# Substitutions at the interface between an antibody Fv and a bacterial Fe-S protein

The starting design was an antibody Fv modelled against a largely helical face of a bacterial Fe-S protein, possibly a single domain of it. All structures and outcomes described here were computed, and none came from an assay.

Target sequence: MKKNKASTPCLGICSTTYGDNVCKGCKRFVHEVINWNKYSILEKELVNTRLEDFKLTVLRDRLSVSNSDLLASKLNEKGINFNDALDPLTWIFDLLRAAGSQPLDLEQFGITLHAPIDLEELKNQIYLEFLELSEAHYQRYFLVSDR

Starting design: VH: EVQLVESGGGLVQPGGSLRLSCAASGFTIRSLSMNWVRQAPGKGLEWVGEIFKRSMDYTTHYAESVKGRFTISRDDSKNSLYLQMNSLKTEDTAVYYCARLRSLSWSGLTEVPGKAPWGQGTTVTVSS VL: DIVMTQTPLSLSVTPGQPASISCKSSQSLKAFENIILFNWVLQKPGQSPQRLIYEVSNRASGVPDRFSGSGSGTDFTLKISRVEAEDVGVYYCMQASPRATFGQGTKLEIK

Residues are numbered sequentially along each chain. H: and L: mark the binder's heavy and light chains, and target residues carry no prefix.

The Fv straddled the helix running from Ile41 to Glu52. H:Phe52, H:Leu104 and L:Phe32 covered its exposed nonpolar side chains, while H:Lys53, H:Arg54 and H:Arg102 formed salt bridges with Glu52, Asp84 and Glu45, respectively. On the light-chain side, L:Glu33 paired with Arg50 and L:Asn34 hydrogen-bonded to the backbone of Tyr141.

## 1. L:Pro98Asn

After L:Pro98Asn, the predicted interface was plausibly as stable as before. The proline in CDR-L3 had rested against Leu42, which the asparagine only grazed, suggesting that this contact contributed little. The starting design remained the parent.

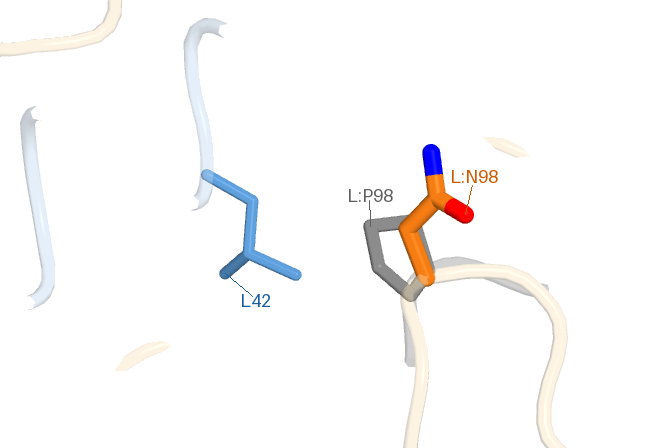
L:Pro98Asn beside Leu42, with the old side chain in gray, the new one in orange and the target in blue. Only one of the repeated predictions is pictured each time, with dashes for its possible hydrogen bonds; the text goes by what most predictions agree on, which may be fewer bonds.

## 2. H:Lys53Arg

With H:Lys53Arg, the binder was predicted to outperform the parent. The lysine in CDR-H2 had hydrogen-bonded to Thr49 and paired with Glu52. Arginine gave up the hydrogen bond but lay against Glu45 and formed salt bridges with both glutamates, probably because its longer side chain and broad guanidinium group could span them. This design became the parent.

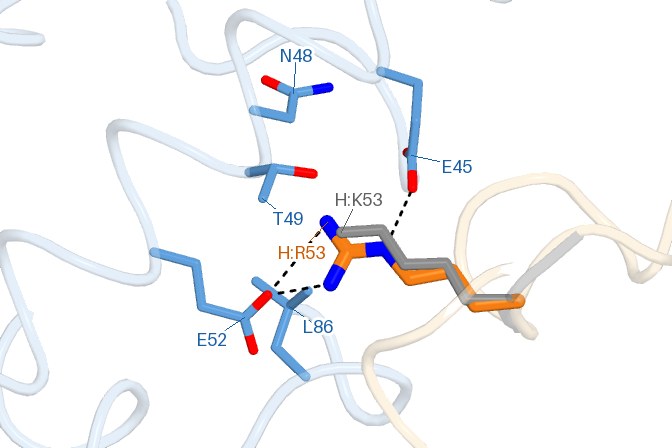
H:Lys53Arg among Glu45, Asn48, Thr49 and Glu52.

## 3. H:Leu104Phe/H:Trp106Phe/H:Leu109Ser

Predicted binding held after H:Leu104Phe/H:Trp106Phe/H:Leu109Ser in CDR-H3. H:Phe104 covered Leu46 and Thr49 as leucine had. H:Phe106 settled against Thr49, Arg50 and Phe54, whereas the parent's tryptophan made only glancing contacts. H:Ser109 traded packing on Leu56 for a hydrogen bond to Thr57, and H:Arg30 lost its bond to the Leu86 backbone. Gains and losses may have cancelled, and the parent was retained.

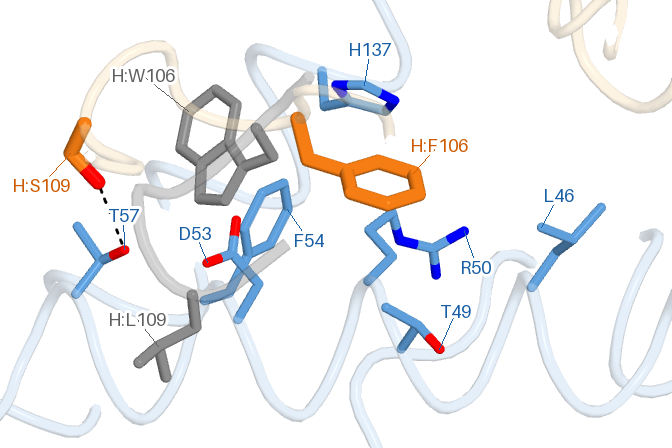
H:Trp106Phe/H:Leu109Ser with Thr49, Arg50, Phe54 and Thr57.

## 4. H:Arg53Lys/H:Pro113Gly/L:Glu33Leu

The interface after H:Arg53Lys/H:Pro113Gly/L:Glu33Leu was predicted to be far less stable. The Fv could not be placed reliably, leaving only the old contacts to interpret. Leucine could replace neither the hydrogen bond from L:Glu33 to His31 nor its salt bridge with Arg50, and lysine undid the preceding gain. H:Pro113 had no consistent target contact, although glycine may have loosened CDR-H3. These effects could not be separated, and the design was discarded.

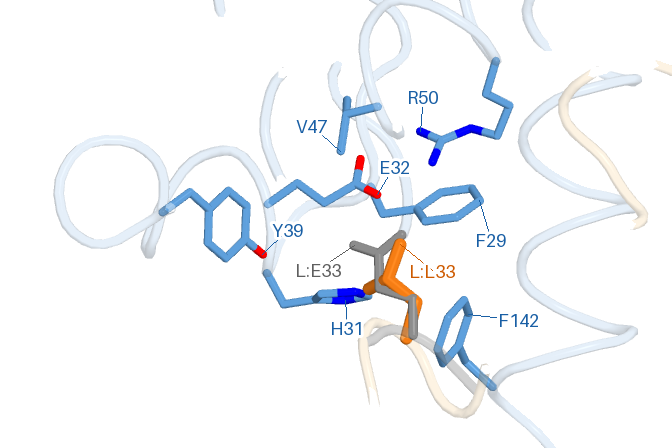
L:Glu33Leu with His31, Glu32, Arg50 and Phe142.

## 5. L:Phe32Tyr/L:Leu37Tyr

The binder carrying L:Phe32Tyr/L:Leu37Tyr underperformed the parent in the predictions. In CDR-L1, L:Tyr32 kept the phenylalanine's packing and added hydrogen bonds to His31 and Glu32, while L:Tyr37 met Leu46 more fully. However, the Fv shifted, L:Glu33 lost its bond to His31, and H:Arg102 left Leu42. The larger side chains may have displaced a better arrangement despite the new contacts, and neither was kept.

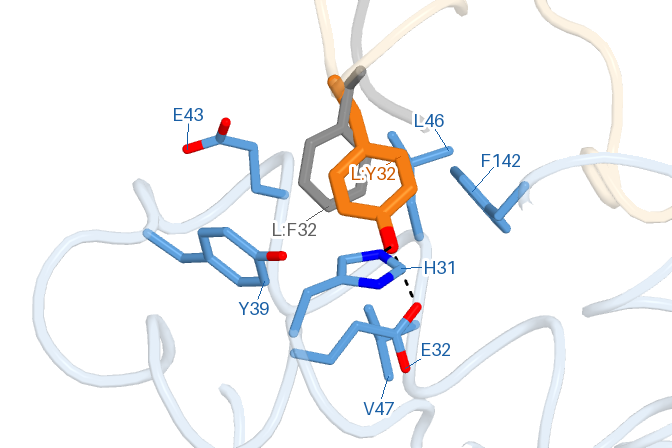
L:Phe32Tyr with His31, Glu32, Tyr39 and Leu46.

## 6. H:Arg54Ser/L:Phe32Trp/L:Asn34Val

Computed binding worsened sharply with H:Arg54Ser/L:Phe32Trp/L:Asn34Val, and no dependable pose emerged. Serine removed the charge that had paired with Asp84, and valine lacked the amide that could bond to the Tyr141 backbone. Tryptophan may also have crowded the site formed by Tyr39, Glu43, Leu46 and Val47. Any of these could have contributed, and the parent stood.

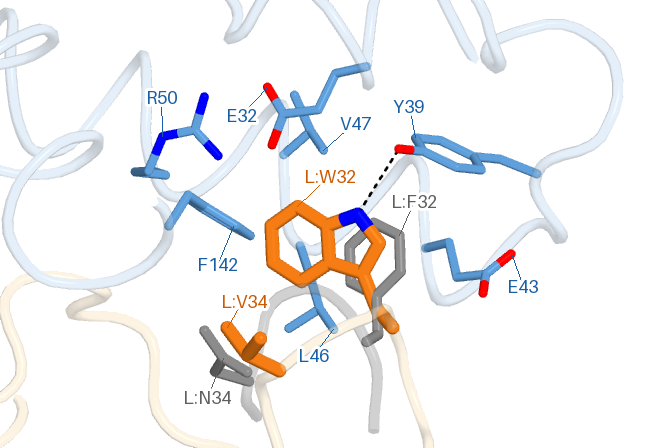
L:Phe32Trp/L:Asn34Val with Tyr39, Glu43, Leu46, Val47 and Phe142.

## 7. H:Ser33Phe/H:Ser55Phe

After H:Ser33Phe/H:Ser55Phe, the modelled interface was plausibly much less stable. Both serines, in CDR-H1 and CDR-H2, had lightly touched Glu45, and H:Ser55 also lay near Ala6, Asn83, Ala85 and Leu86. One or both sites perhaps lacked room for a ring, but the new pose was too uncertain to show this. The substitutions were dropped.

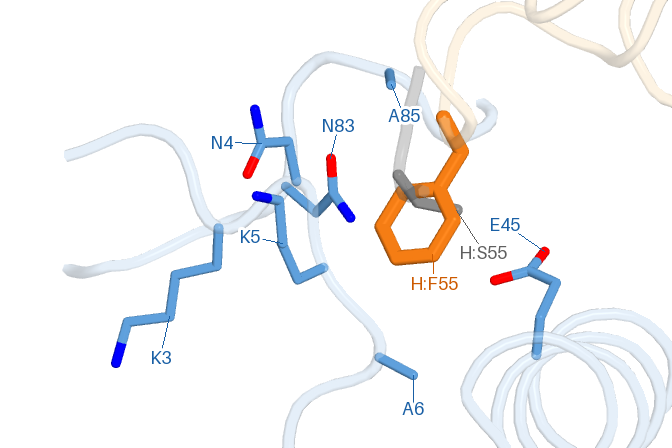
H:Ser55Phe with Ala6, Glu45, Asn83 and Ala85.

## 8. H:Ser55Ala/H:Trp106Phe/H:Ser107Thr

With H:Ser55Ala/H:Trp106Phe/H:Ser107Thr, the binder was expected to outperform the parent. H:Ala55 stayed in light contact, while H:Phe106 packed against Thr49, Arg50 and Asp53 and bonded to Asp53 through its backbone. H:Thr107 exchanged the serine's hydrogen bond to Asp53 for one to Thr57 and extended its packing to Phe54 and Thr57.

A closer fit of CDR-H3 plausibly outweighed the loss of the light chain's links to Arg50 and Tyr141, although no single substitution could be credited. All three passed into the new parent.

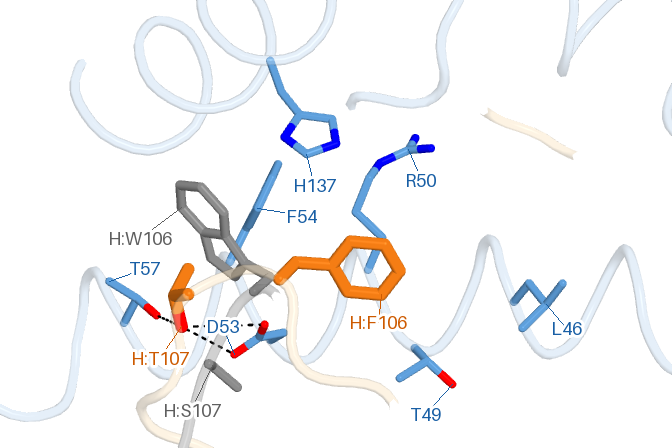
H:Trp106Phe/H:Ser107Thr with Thr49, Arg50, Asp53, Phe54 and Thr57.

## 9. H:Ser33Thr/H:Arg102Lys/L:Glu33Asp

Predicted binding was essentially unchanged by H:Ser33Thr/H:Arg102Lys/L:Glu33Asp. H:Thr33 still brushed Glu45, and H:Lys102 still lay against Leu42. L:Asp33 kept the bond to His31 and regained the salt bridge with Arg50, but remained near the like-charged Glu32. These conservative exchanges appeared to be tolerated, though none was carried forward.

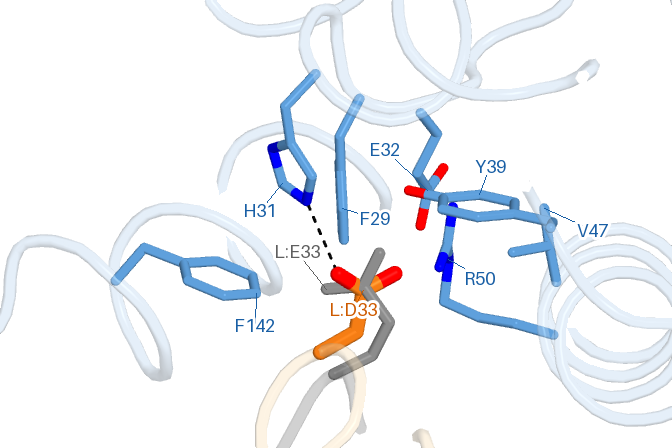
L:Glu33Asp with His31, Glu32, Arg50 and Phe142.

## 10. H:Leu109Gln

The computed interface after H:Leu109Gln was about as stable as before. Both side chains merely skimmed Arg60, which suggested a permissive position. H:Thr107 lost its bond to Thr57 and H:Arg53 its packing on Glu45, without evident cost. The parent was unchanged.

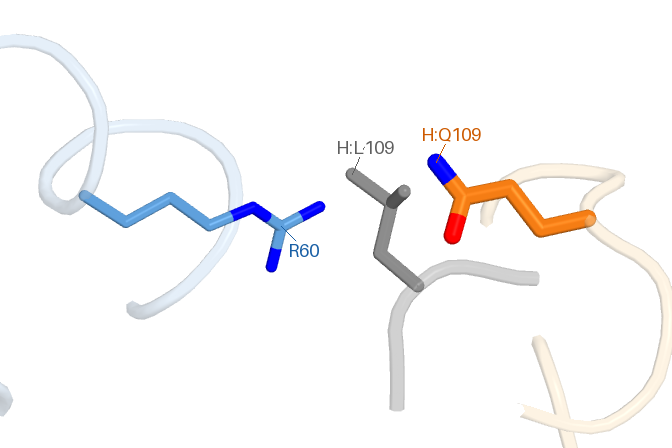
H:Leu109Gln near Arg60, with the old binder superimposed on the new pose.

## 11. H:Phe52Asp/H:Leu104Lys

The binder with H:Phe52Asp/H:Leu104Lys was predicted to fall far short of the parent. H:Phe52 had covered Ile41, Leu42 and Glu45, whereas aspartate made no lasting contact, perhaps being repelled by Glu45. H:Lys104 left Leu46 and Thr49 to pair with Asp53, and the Fv moved. The new salt bridge apparently could not repay the lost packing, and the design was set aside.

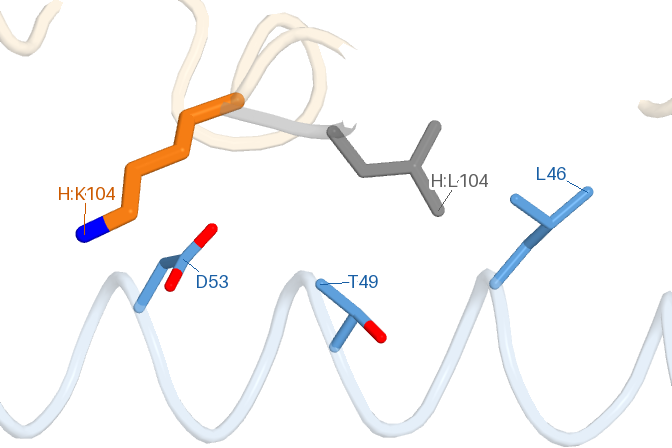
H:Leu104Lys with Leu46, Thr49 and Asp53.

## 12. H:Phe52Lys

Modelled binding worsened greatly with H:Phe52Lys alone. Lysine found no stable partner, the pose shifted, H:Met56 came away from Ser7 and Lys44, and H:Arg102 left Leu42. Restored light-chain bonds to Arg50 and Tyr141 did not compensate. Even beside Glu45, a positive charge seemed a poor substitute for a ring covering Ile41 and Leu42. The parent kept its phenylalanine.

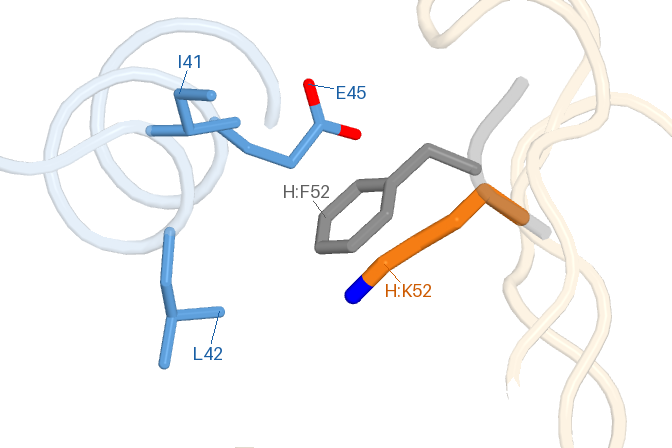
H:Phe52Lys with Ile41, Leu42 and Glu45.

## 13. H:Phe52His/L:Glu33Val

After H:Phe52His/L:Glu33Val, the predicted interface was plausibly less stable. The smaller, more polar histidine ring only just reached Ile41 and Glu45. L:Val33 removed the like-charge pairing with Glu32 and packed against Leu46 and Val47, but gave up His31 and Phe142. Either change could have caused the decline, and neither was adopted.

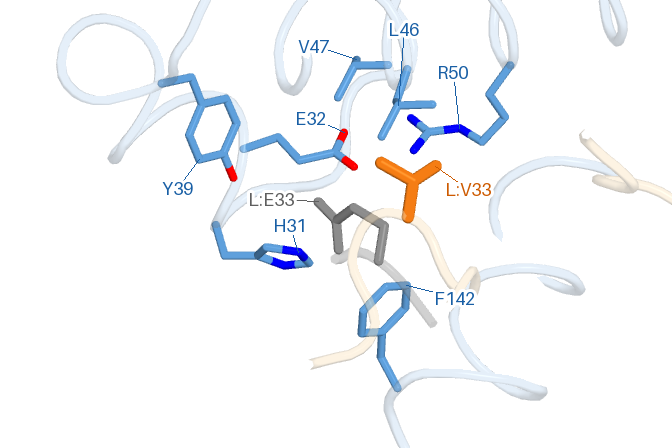
L:Glu33Val with His31, Glu32, Leu46 and Val47.

## 14. H:Phe52Arg/H:Thr110Asn/L:Ser97Arg

With H:Phe52Arg/H:Thr110Asn/L:Ser97Arg, the binder was computed to underperform the parent by a wide margin. H:Arg52 retained only a faint contact with Leu42, and H:Asn110 lost the threonine's hydrogen bond to Asp53. Several salt bridges appeared, including one from L:Arg97 to Glu43, but H:Met56 and H:Arg102 lost packing as in design 12. That resemblance suggested the missing ring was at least partly responsible. The parent was retained.

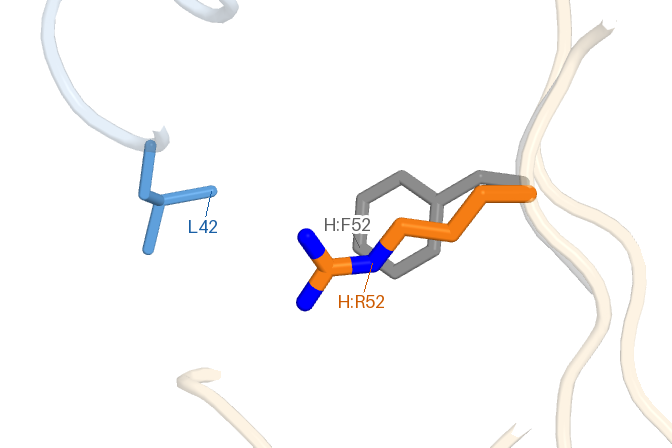
H:Phe52Arg near Leu42, with the old binder superimposed on the new pose.

## 15. H:Phe52Tyr/H:Gly108Pro

Predicted binding improved with H:Phe52Tyr/H:Gly108Pro. Tyrosine preserved the aromatic packing on Ile41, Leu42 and Glu45. H:Pro108, like the glycine, made no persistent contact, but may have stiffened CDR-H3. Elsewhere, H:Arg30 paired with Asp87 and the light chain recovered its bonds to Arg50 and Tyr141, while some packing was lost. Contacts at the substituted positions did not themselves explain the gain, and both substitutions were kept.

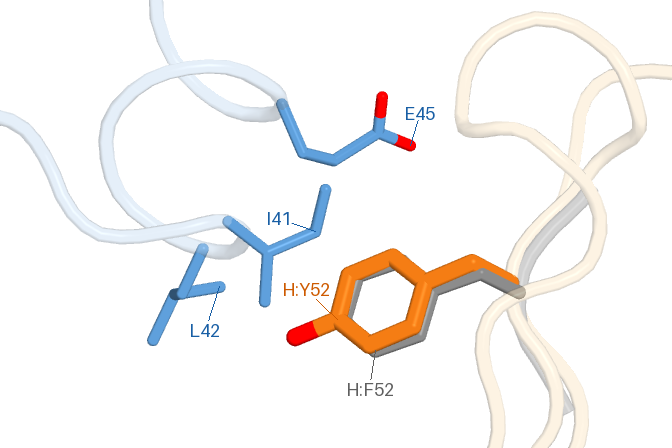
H:Phe52Tyr with Ile41, Leu42 and Glu45.

## The resulting binder and the target's preferences

Design 15 was the best overall, combining H:Phe52Tyr/H:Lys53Arg/H:Ser55Ala/H:Trp106Phe/H:Ser107Thr/H:Gly108Pro. It was predicted to bind far better than the starting design, with moderate confidence in the modelled interface.

Final design: VH: EVQLVESGGGLVQPGGSLRLSCAASGFTIRSLSMNWVRQAPGKGLEWVGEIYRRAMDYTTHYAESVKGRFTISRDDSKNSLYLQMNSLKTEDTAVYYCARLRSLSFTPLTEVPGKAPWGQGTTVTVSS VL: DIVMTQTPLSLSVTPGQPASISCKSSQSLKAFENIILFNWVLQKPGQSPQRLIYEVSNRASGVPDRFSGSGSGTDFTLKISRVEAEDVGVYYCMQASPRATFGQGTKLEIK

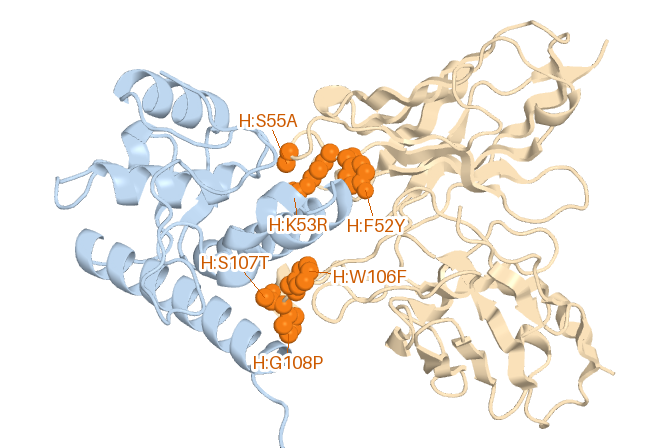
The final complex, with the target in pale blue, the binder in pale orange and side chains that differ from the start as orange spheres.

The predictions favored nonpolar cover for the target's central helix. The clearest preference was for phenylalanine or tyrosine at H:52, over Ile41 and Leu42, while H:Leu104 and L:Phe32 covered Leu46 and its neighbours. Around this core, they favored arginine at H:53 between Glu45 and Glu52. The best design also retained H:Arg54 against Asp84, an acidic residue at L:33 by His31 and Arg50, and L:Asn34 at the Tyr141 backbone, although their separate contributions were not established. A small residue at H:55, phenylalanine at H:106 and threonine at H:107 were favored as a group, as was proline at H:108 together with H:Tyr52. L:98 and H:109 tolerated polar replacements.

Above all, the predictions disfavored charge at H:52. Designs that added bulk at H:33 and H:55, or at L:32, also fared worse, though always with several substitutions at once. Extra salt bridges and hydrogen bonds did not rescue predicted binding when the existing packing was disturbed.